Editing an antibody against a MarR family regulator

The starting design was an antibody Fv modelled against a bacterial MarR family transcriptional regulator, gripping it mostly through the heavy chain loops.

Target: MKVIKAVVEDKTLSPAEKVLFAILYCRKEGNECTLSVQELVHYLGVELEAMQESLKNLEQEGFIKFKEDCDITDASSFLSCAVLGEDLKHQEPDVPRP

Starting design: VH: QVQLVQSGAEVKKPGSSVKVSCKASGGLFIVRRYSWVRQAPGQGLEWMGWILPTHGTTNYAQKFQGRVIITADESSNTAYMELNSLKSEDTAVYYCAKGESFRDPDDPGSYAPVILIWGQGTMVTVSS VL: DIVLTQTPLSLPVSLGDQASISCRSSQSLLNSKGNTNLHWYLQKPGQSPKLLIYKVSDRFSGVPDRFSGSGSGTDFTLKISRVEAEDLGVYFCSQTGYDWPATFGAGTKLELK

Structure prediction before any mutation:
Amino acid sequence: MKVIKAVVEDKTLSPAEKVLFAILYCRKEGNECTLSVQELVHYLGVELEAMQESLKNLEQEGFIKFKEDCDITDASSFLSCAVLGEDLKHQEPDVPRP
Amino acid sequence: QVQLVQSGAEVKKPGSSVKVSCKASGGLFIVRRYSWVRQAPGQGLEWMGWILPTHGTTNYAQKFQGRVIITADESSNTAYMELNSLKSEDTAVYYCAKGESFRDPDDPGSYAPVILIWGQGTMVTVSS
Amino acid sequence: DIVLTQTPLSLPVSLGDQASISCRSSQSLLNSKGNTNLHWYLQKPGQSPKLLIYKVSDRFSGVPDRFSGSGSGTDFTLKISRVEAEDLGVYFCSQTGYDWPATFGAGTKLELK
Repeated sequence: MKVIKAVVEDKTLSPAEKVLFAILYCRKEGNECTLSVQELVHYLGVELEAMQESLKNLEQEGFIKFKEDCDITDASSFLSCAVLGEDLKHQEPDVPRP
Repeated sequence: QVQLVQSGAEVKKPGSSVKVSCKASGGLFIVRRYSWVRQAPGQGLEWMGWILPTHGTTNYAQKFQGRVIITADESSNTAYMELNSLKSEDTAVYYCAKGESFRDPDDPGSYAPVILIWGQGTMVTVSS
Repeated sequence: DIVLTQTPLSLPVSLGDQASISCRSSQSLLNSKGNTNLHWYLQKPGQSPKLLIYKVSDRFSGVPDRFSGSGSGTDFTLKISRVEAEDLGVYFCSQTGYDWPATFGAGTKLELK
């Protein structure tokens, strides 16, 4: 998987961010993923705040894109995002506006 | 590793437009922010804006809002900056630059965005 | 908009001297998460800027330990303990916020007397 290899080899992503991306990549359907925040916290054994910051970093750097219904505020929330996939055309840039 | 190679120098007349290219090699082009920063002769650095190619979103410095258009073409791993309605004050070296974020692996709140990798610069001269 | 003011604008030195460059921000750079995203760049003649220091005091890979950064809030300092010929050029401070924009100081030219 060219995308997963590039993520694993990325020198500025944290180990947690790499693992988190891999989970999202494996659990995505098409280029989209919806997962409970509680499930992610439980599965990875990390603090909620650390998970939130890792997700925000992945989104800020363009590895995922939060959807409009995405909510990562607390454990009862659901992460909803597009995940960088092998077909990058599904994540085409927005038309720039003045 | 990651390299940014920009298009060649340009001489333009006032009122015209310029479009500078920045081709990336190495790494994933589509992720992370590409900024454009200019430097007038003998002057400091001035940030113009960025694009996040994966999201297709842009952010422009207020000074350039309405005159600058930053785009990306993922098929060619190339970012572009177009500056319209050129004036002599726009004479500068224009840099593209790729951002990174550094963090302490033990501190999830230690995120530090930084402009890390710079292209070689493109001189744009605006004269009549 | 955050304005960064560097002093001095020109700093003539002899090789071996200690050099000190100041960067003052128009507002505190301490963000709500306790981080300060103030960085230092060196631009040598005819070259693109290169990162030296990030987050006030962290040396980027390959940067010699004669470079040190310090400061907090609105006042920041870059020090060079013993200036060498390869240290000559223009030094810029820069800040980055979560939403960008990045801003830069006007630069300090480190040059031989």

Numbering runs sequentially along each chain, and antibody residues are marked heavy or light. Heavy R32 sat between the target's acidic D10 and E61, while heavy V31, L52, T54 and H55 gathered around target G62. The third heavy loop reached target T12 and E17, and light K33 paired with target E53. All structures and effects on binding here were computed, not measured.

The first variant combined heavy P53E, T54P and Y111L, and weaker binding was computed. Proline at heavy 54 had no hydroxyl to keep the hydrogen bond to the target's G62 backbone, and leucine at heavy 111 gave up tyrosine's bond to target E61. The pose shifted and heavy R32 lost its salt bridge to target D10, probably outweighing the new nonpolar contacts.

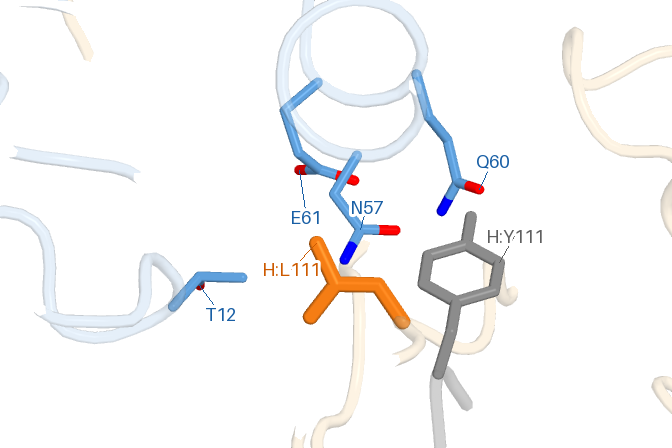
Heavy Y111L near target T12, N57, Q60 and E61, with the old side chain gray, the new one orange and target residues blue. These views use one predicted model apiece and draw its polar contacts as dashes; the description keeps to bonds found in a majority of the models.

After heavy R32L, L52Q and P53F, predicted affinity fell sharply. No reliable pose emerged. Leucine could not replace arginine's salt bridges to target D10 and E61, a plausible cause, though the other edits may have contributed.

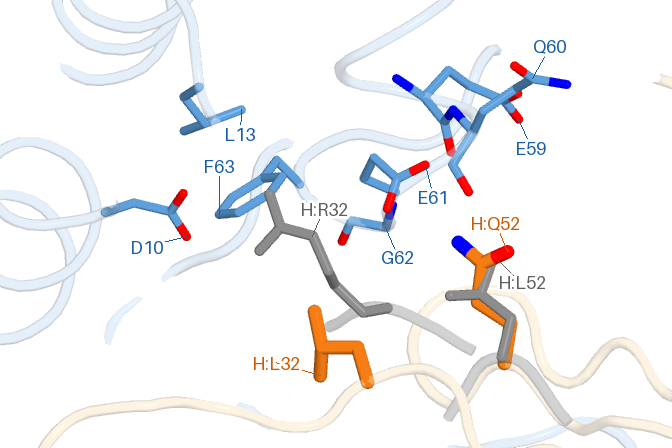
Heavy R32L and L52Q overlaid on the earlier pose, near target D10, E61 and G62.

In silico, the variant with heavy T54S, P108D and Y111R improved on the start, and it became the working design. Heavy R111 traded tyrosine's contacts with target Q60 and E61 for a salt bridge to E17 and a hydrogen bond to the T12 backbone. Heavy S54 kept its bond to target G62, while heavy D108 lost proline's contacts. The new charge pair likely helped, though the pose also moved.

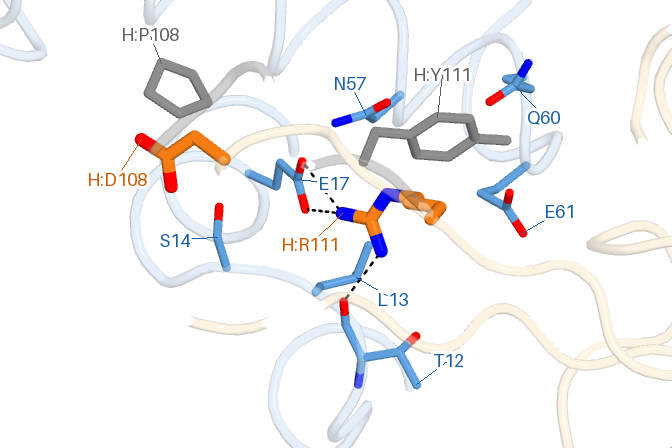
Heavy Y111R and P108D with target T12, E17, N57 and E61.

With heavy V31L, R33P and H55N, the antibody was predicted to bind far less avidly. It had no dependable placement. The original residues had held the target's Q60 backbone, G62, F63, E59 and K65, so the edits may have disturbed that whole stretch at once.

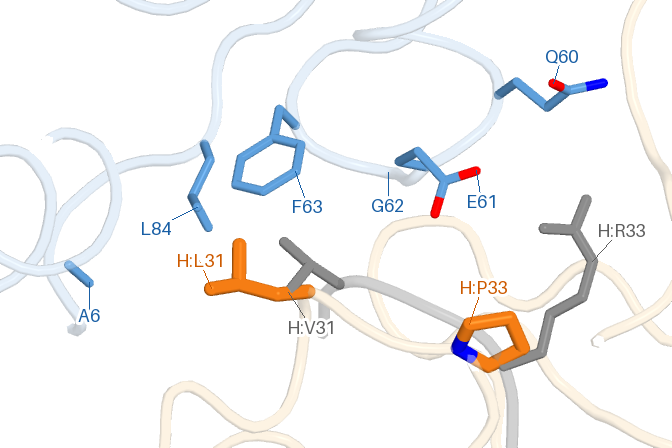
Heavy V31L and R33P overlaid on the earlier pose, near target Q60, G62 and F63.

Following heavy G27W with light G97L and P101R, modelled binding was enhanced, and all three edits were carried forward. The tryptophan lay against target K2, where glycine had offered no side chain. Neither light chain position made steady contact, but the pose adjusted, returning heavy L52 and H55 to target G62. No single edit could be credited.

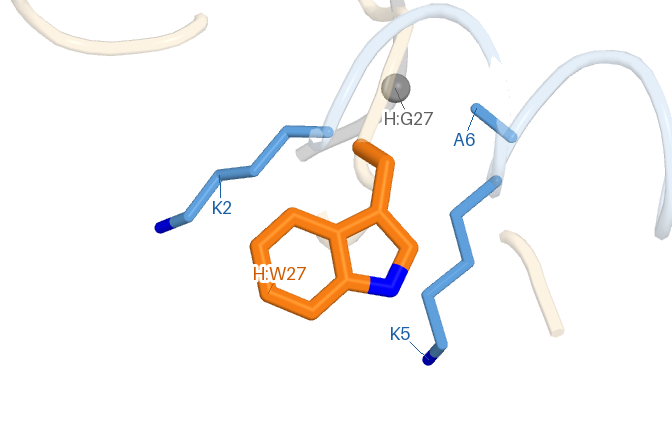
Heavy G27W beside target K2, K5 and A6.

Heavy R33H, S54T and G56K were expected to weaken binding greatly. The shorter histidine only grazed target Q60, whose backbone arginine had hydrogen bonded. Heavy T54 kept the bond to target G62 and heavy K56 found no partner, leaving the lost reach at heavy 33 as the likeliest explanation.

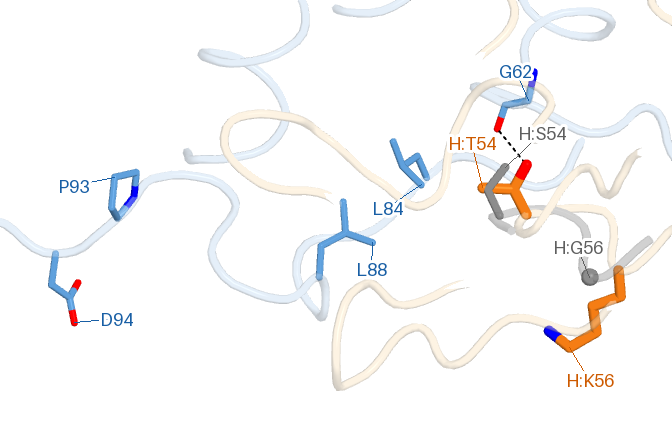
Heavy S54T and G56K near target G62, L84 and L88.

Computed binding was weaker for heavy W27D, H55Y and G56D. Heavy D27 gave up the contact with target K2 and put a negative charge near target E9. The larger tyrosine at heavy 55 reached the target's L84 backbone but dropped histidine's bond to I64. In the shifted pose, heavy R32 also lost its backbone bond to target E61.

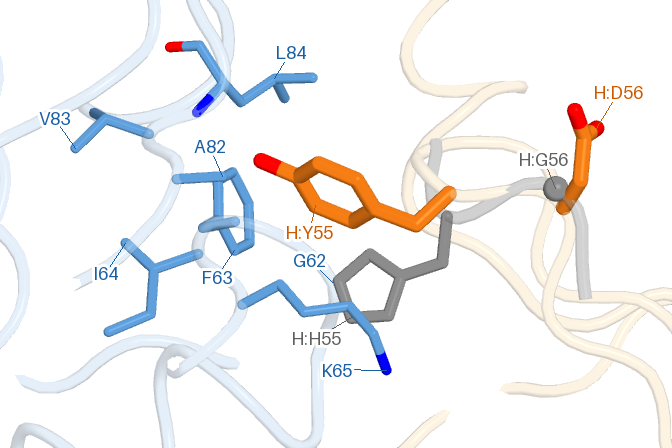
Heavy H55Y and G56D with target I64, K65, A82 and L84.

Predicted affinity after heavy R32N and G56S was greatly reduced. The complex could not be placed with confidence. Heavy G56 had made no steady contact, so suspicion fell on the asparagine, which is neutral and probably too short to span target D10 and E61.

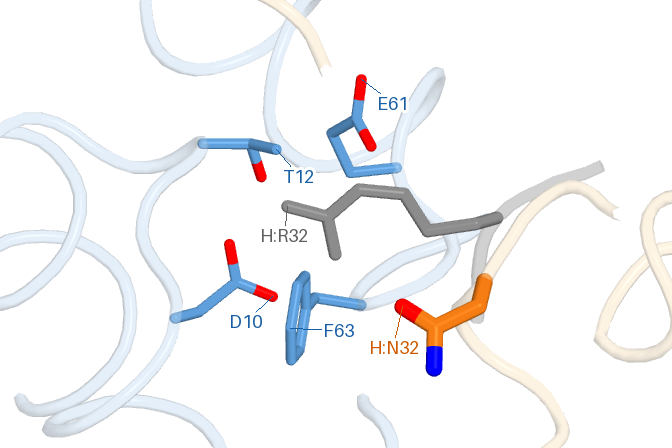
Heavy R32N with target D10, T12, E61 and F63.

The variant with heavy L28W, S101N and R103L declined steeply in silico. The bulky tryptophan met target V3, where leucine had rested on A6. Heavy N101 still bonded to target E61 but lost N57, and heavy L103 settled against target T12 and S14. The pose moved, taking heavy V31 and L52 off target G62, which may have cost more than the new contacts returned.

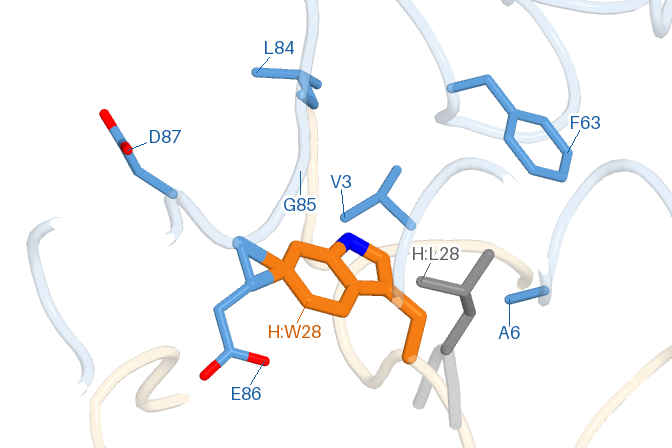
Heavy L28W near target V3, A6 and F63.

With heavy L28M, G56Y and P105S, the model again suggested much less avid binding. Heavy M28 added target F63 and L84 to its A6 contact, heavy Y56 reached target P93 and R97, and heavy S105 stayed clear. Yet heavy V31 and L52 left target G62, and heavy S54 lost its hydrogen bond there. Extra contacts at the edge apparently could not repay a loosened center.

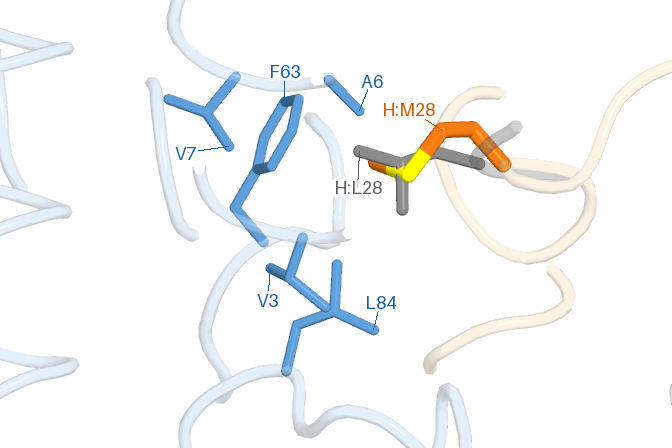
Heavy L28M among target A6, F63 and L84.

Following heavy W27E and R32Y, predicted binding dropped a long way. No trustworthy pose remained. Tyrosine has length and a hydroxyl but no positive charge for target D10 and E61, and glutamate removed the ring that had rested on target K2.

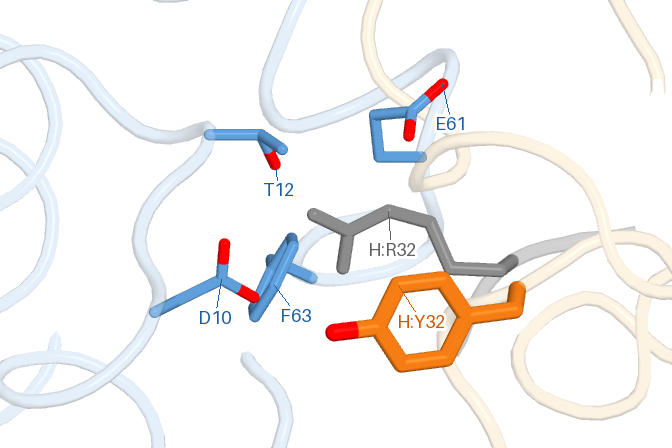
Heavy R32Y overlaid on the earlier pose, with target D10, T12, E61 and F63.

Heavy R32V, R103P and R111A were expected to impair binding severely. Here too the placement was uncertain. Heavy R103 had only brushed target S14, but the other arginines had supplied the salt bridges to target D10, E61 and E17, which small nonpolar side chains cannot make.

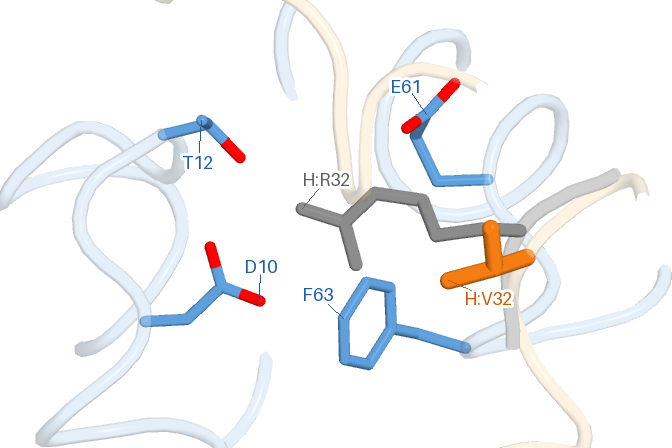
Heavy R32V overlaid on the earlier pose, beside target D10, T12, E61 and F63.

Tighter binding was computed for heavy I30M with light N31D, and this became the working design. Methionine touched target L84 less than isoleucine had, and light 31 made no steady contact before or after. Heavy H55 gained a hydrogen bond to the target's E59 backbone and heavy E100 one to T12, but the edited residues' own contacts did not explain the gain.

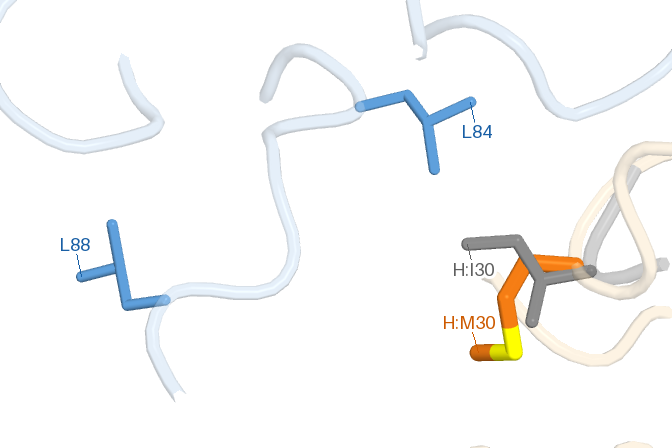
Heavy I30M near target L84 and L88.

Modelled affinity after heavy L52I, E100D and F102Y was reduced. Shortening glutamate to aspartate lost the hydrogen bond to target T12 and left a negative charge close to target E61. Heavy I52 only skimmed target G62. Closer contact between heavy Y102 and target T12, and a new salt bridge from heavy R33 to target E61, seemingly fell short of compensating.

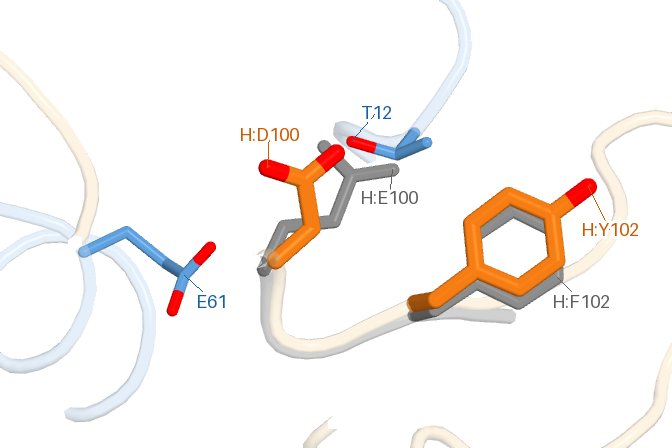
Heavy E100D and F102Y beside target T12 and E61.

In silico, heavy R32Q with R111Y fell far below the working design. It yielded no convincing pose. Tyrosine at heavy 111 had been compatible with the starting pose, which pointed toward heavy 32, where glutamine could offer hydrogen bonds but no charge.

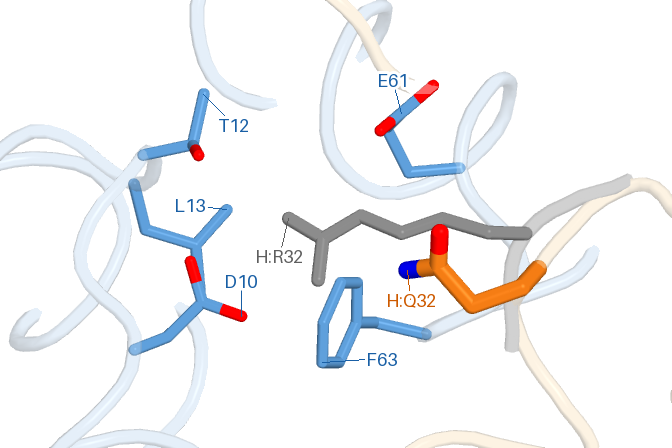
Heavy R32Q overlaid on the earlier pose, near target D10, E61 and F63.

With heavy V31T, S101G and P105V, binding was predicted to be much less avid. Heavy T31, more polar than valine, kept target F63 but lost G62. Heavy G101 lost serine's contacts with target E61, and heavy V105 no longer brushed target K11. The pose shifted and heavy E100's bond to target T12 broke, suggesting that these small residues had helped seat the loops.

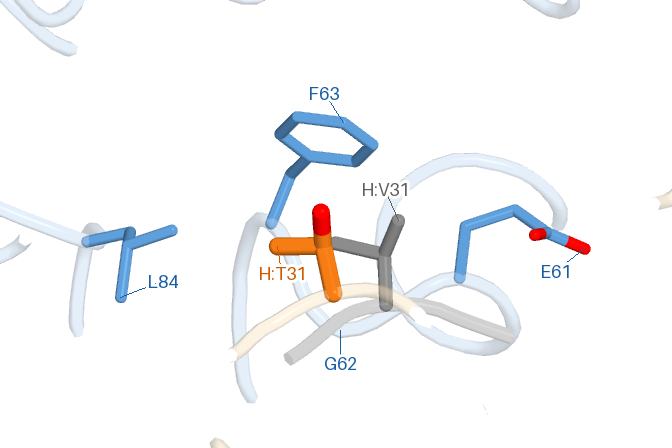
Heavy V31T with target E61, G62, F63 and L84.

The best design overall carried heavy G27W, I30M, T54S, P108D and Y111R with light N31D, G97L and P101R. Its modelled interface was confident, and its predicted binding was far better than the start's.

Final design: VH: QVQLVQSGAEVKKPGSSVKVSCKASGWLFMVRRYSWVRQAPGQGLEWMGWILPSHGTTNYAQKFQGRVIITADESSNTAYMELNSLKSEDTAVYYCAKGESFRDPDDDGSRAPVILIWGQGTMVTVSS VL: DIVLTQTPLSLPVSLGDQASISCRSSQSLLDSKGNTNLHWYLQKPGQSPKLLIYKVSDRFSGVPDRFSGSGSGTDFTLKISRVEAEDLGVYFCSQTLYDWRATFGAGTKLELK

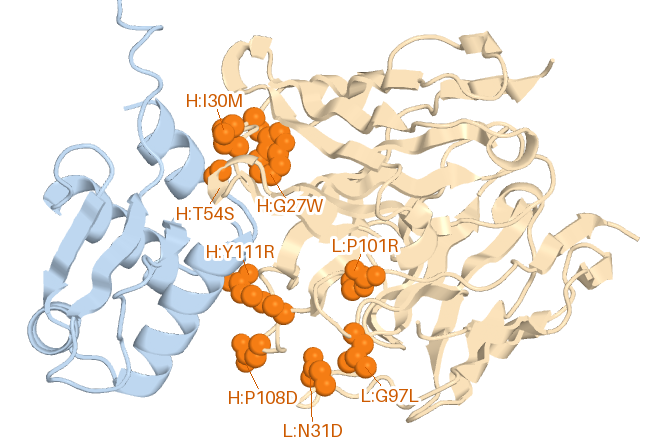
The final complex, target pale blue and antibody pale orange, with changed side chains as orange spheres.

The predictions favored long, positive side chains facing this target's acids: heavy R32 for D10 and E61, heavy R111 for E17, and light K33 for E53. Every variant that replaced heavy R32 lost a reliable pose, although each carried other edits too. Along the target's E59 to K65 stretch, they favored backbone hydrogen bonds from heavy R33, S54, H55 and S101, with nonpolar heavy V31 and L52 against G62. Heavy L28 suited target A6, and heavy E100 had the length to reach target T12. They argued against neutral residues at heavy 32, shorter ones at heavy 33 or 100, acids close to target E9 or E61, and added bulk that draws the loops away from target G62.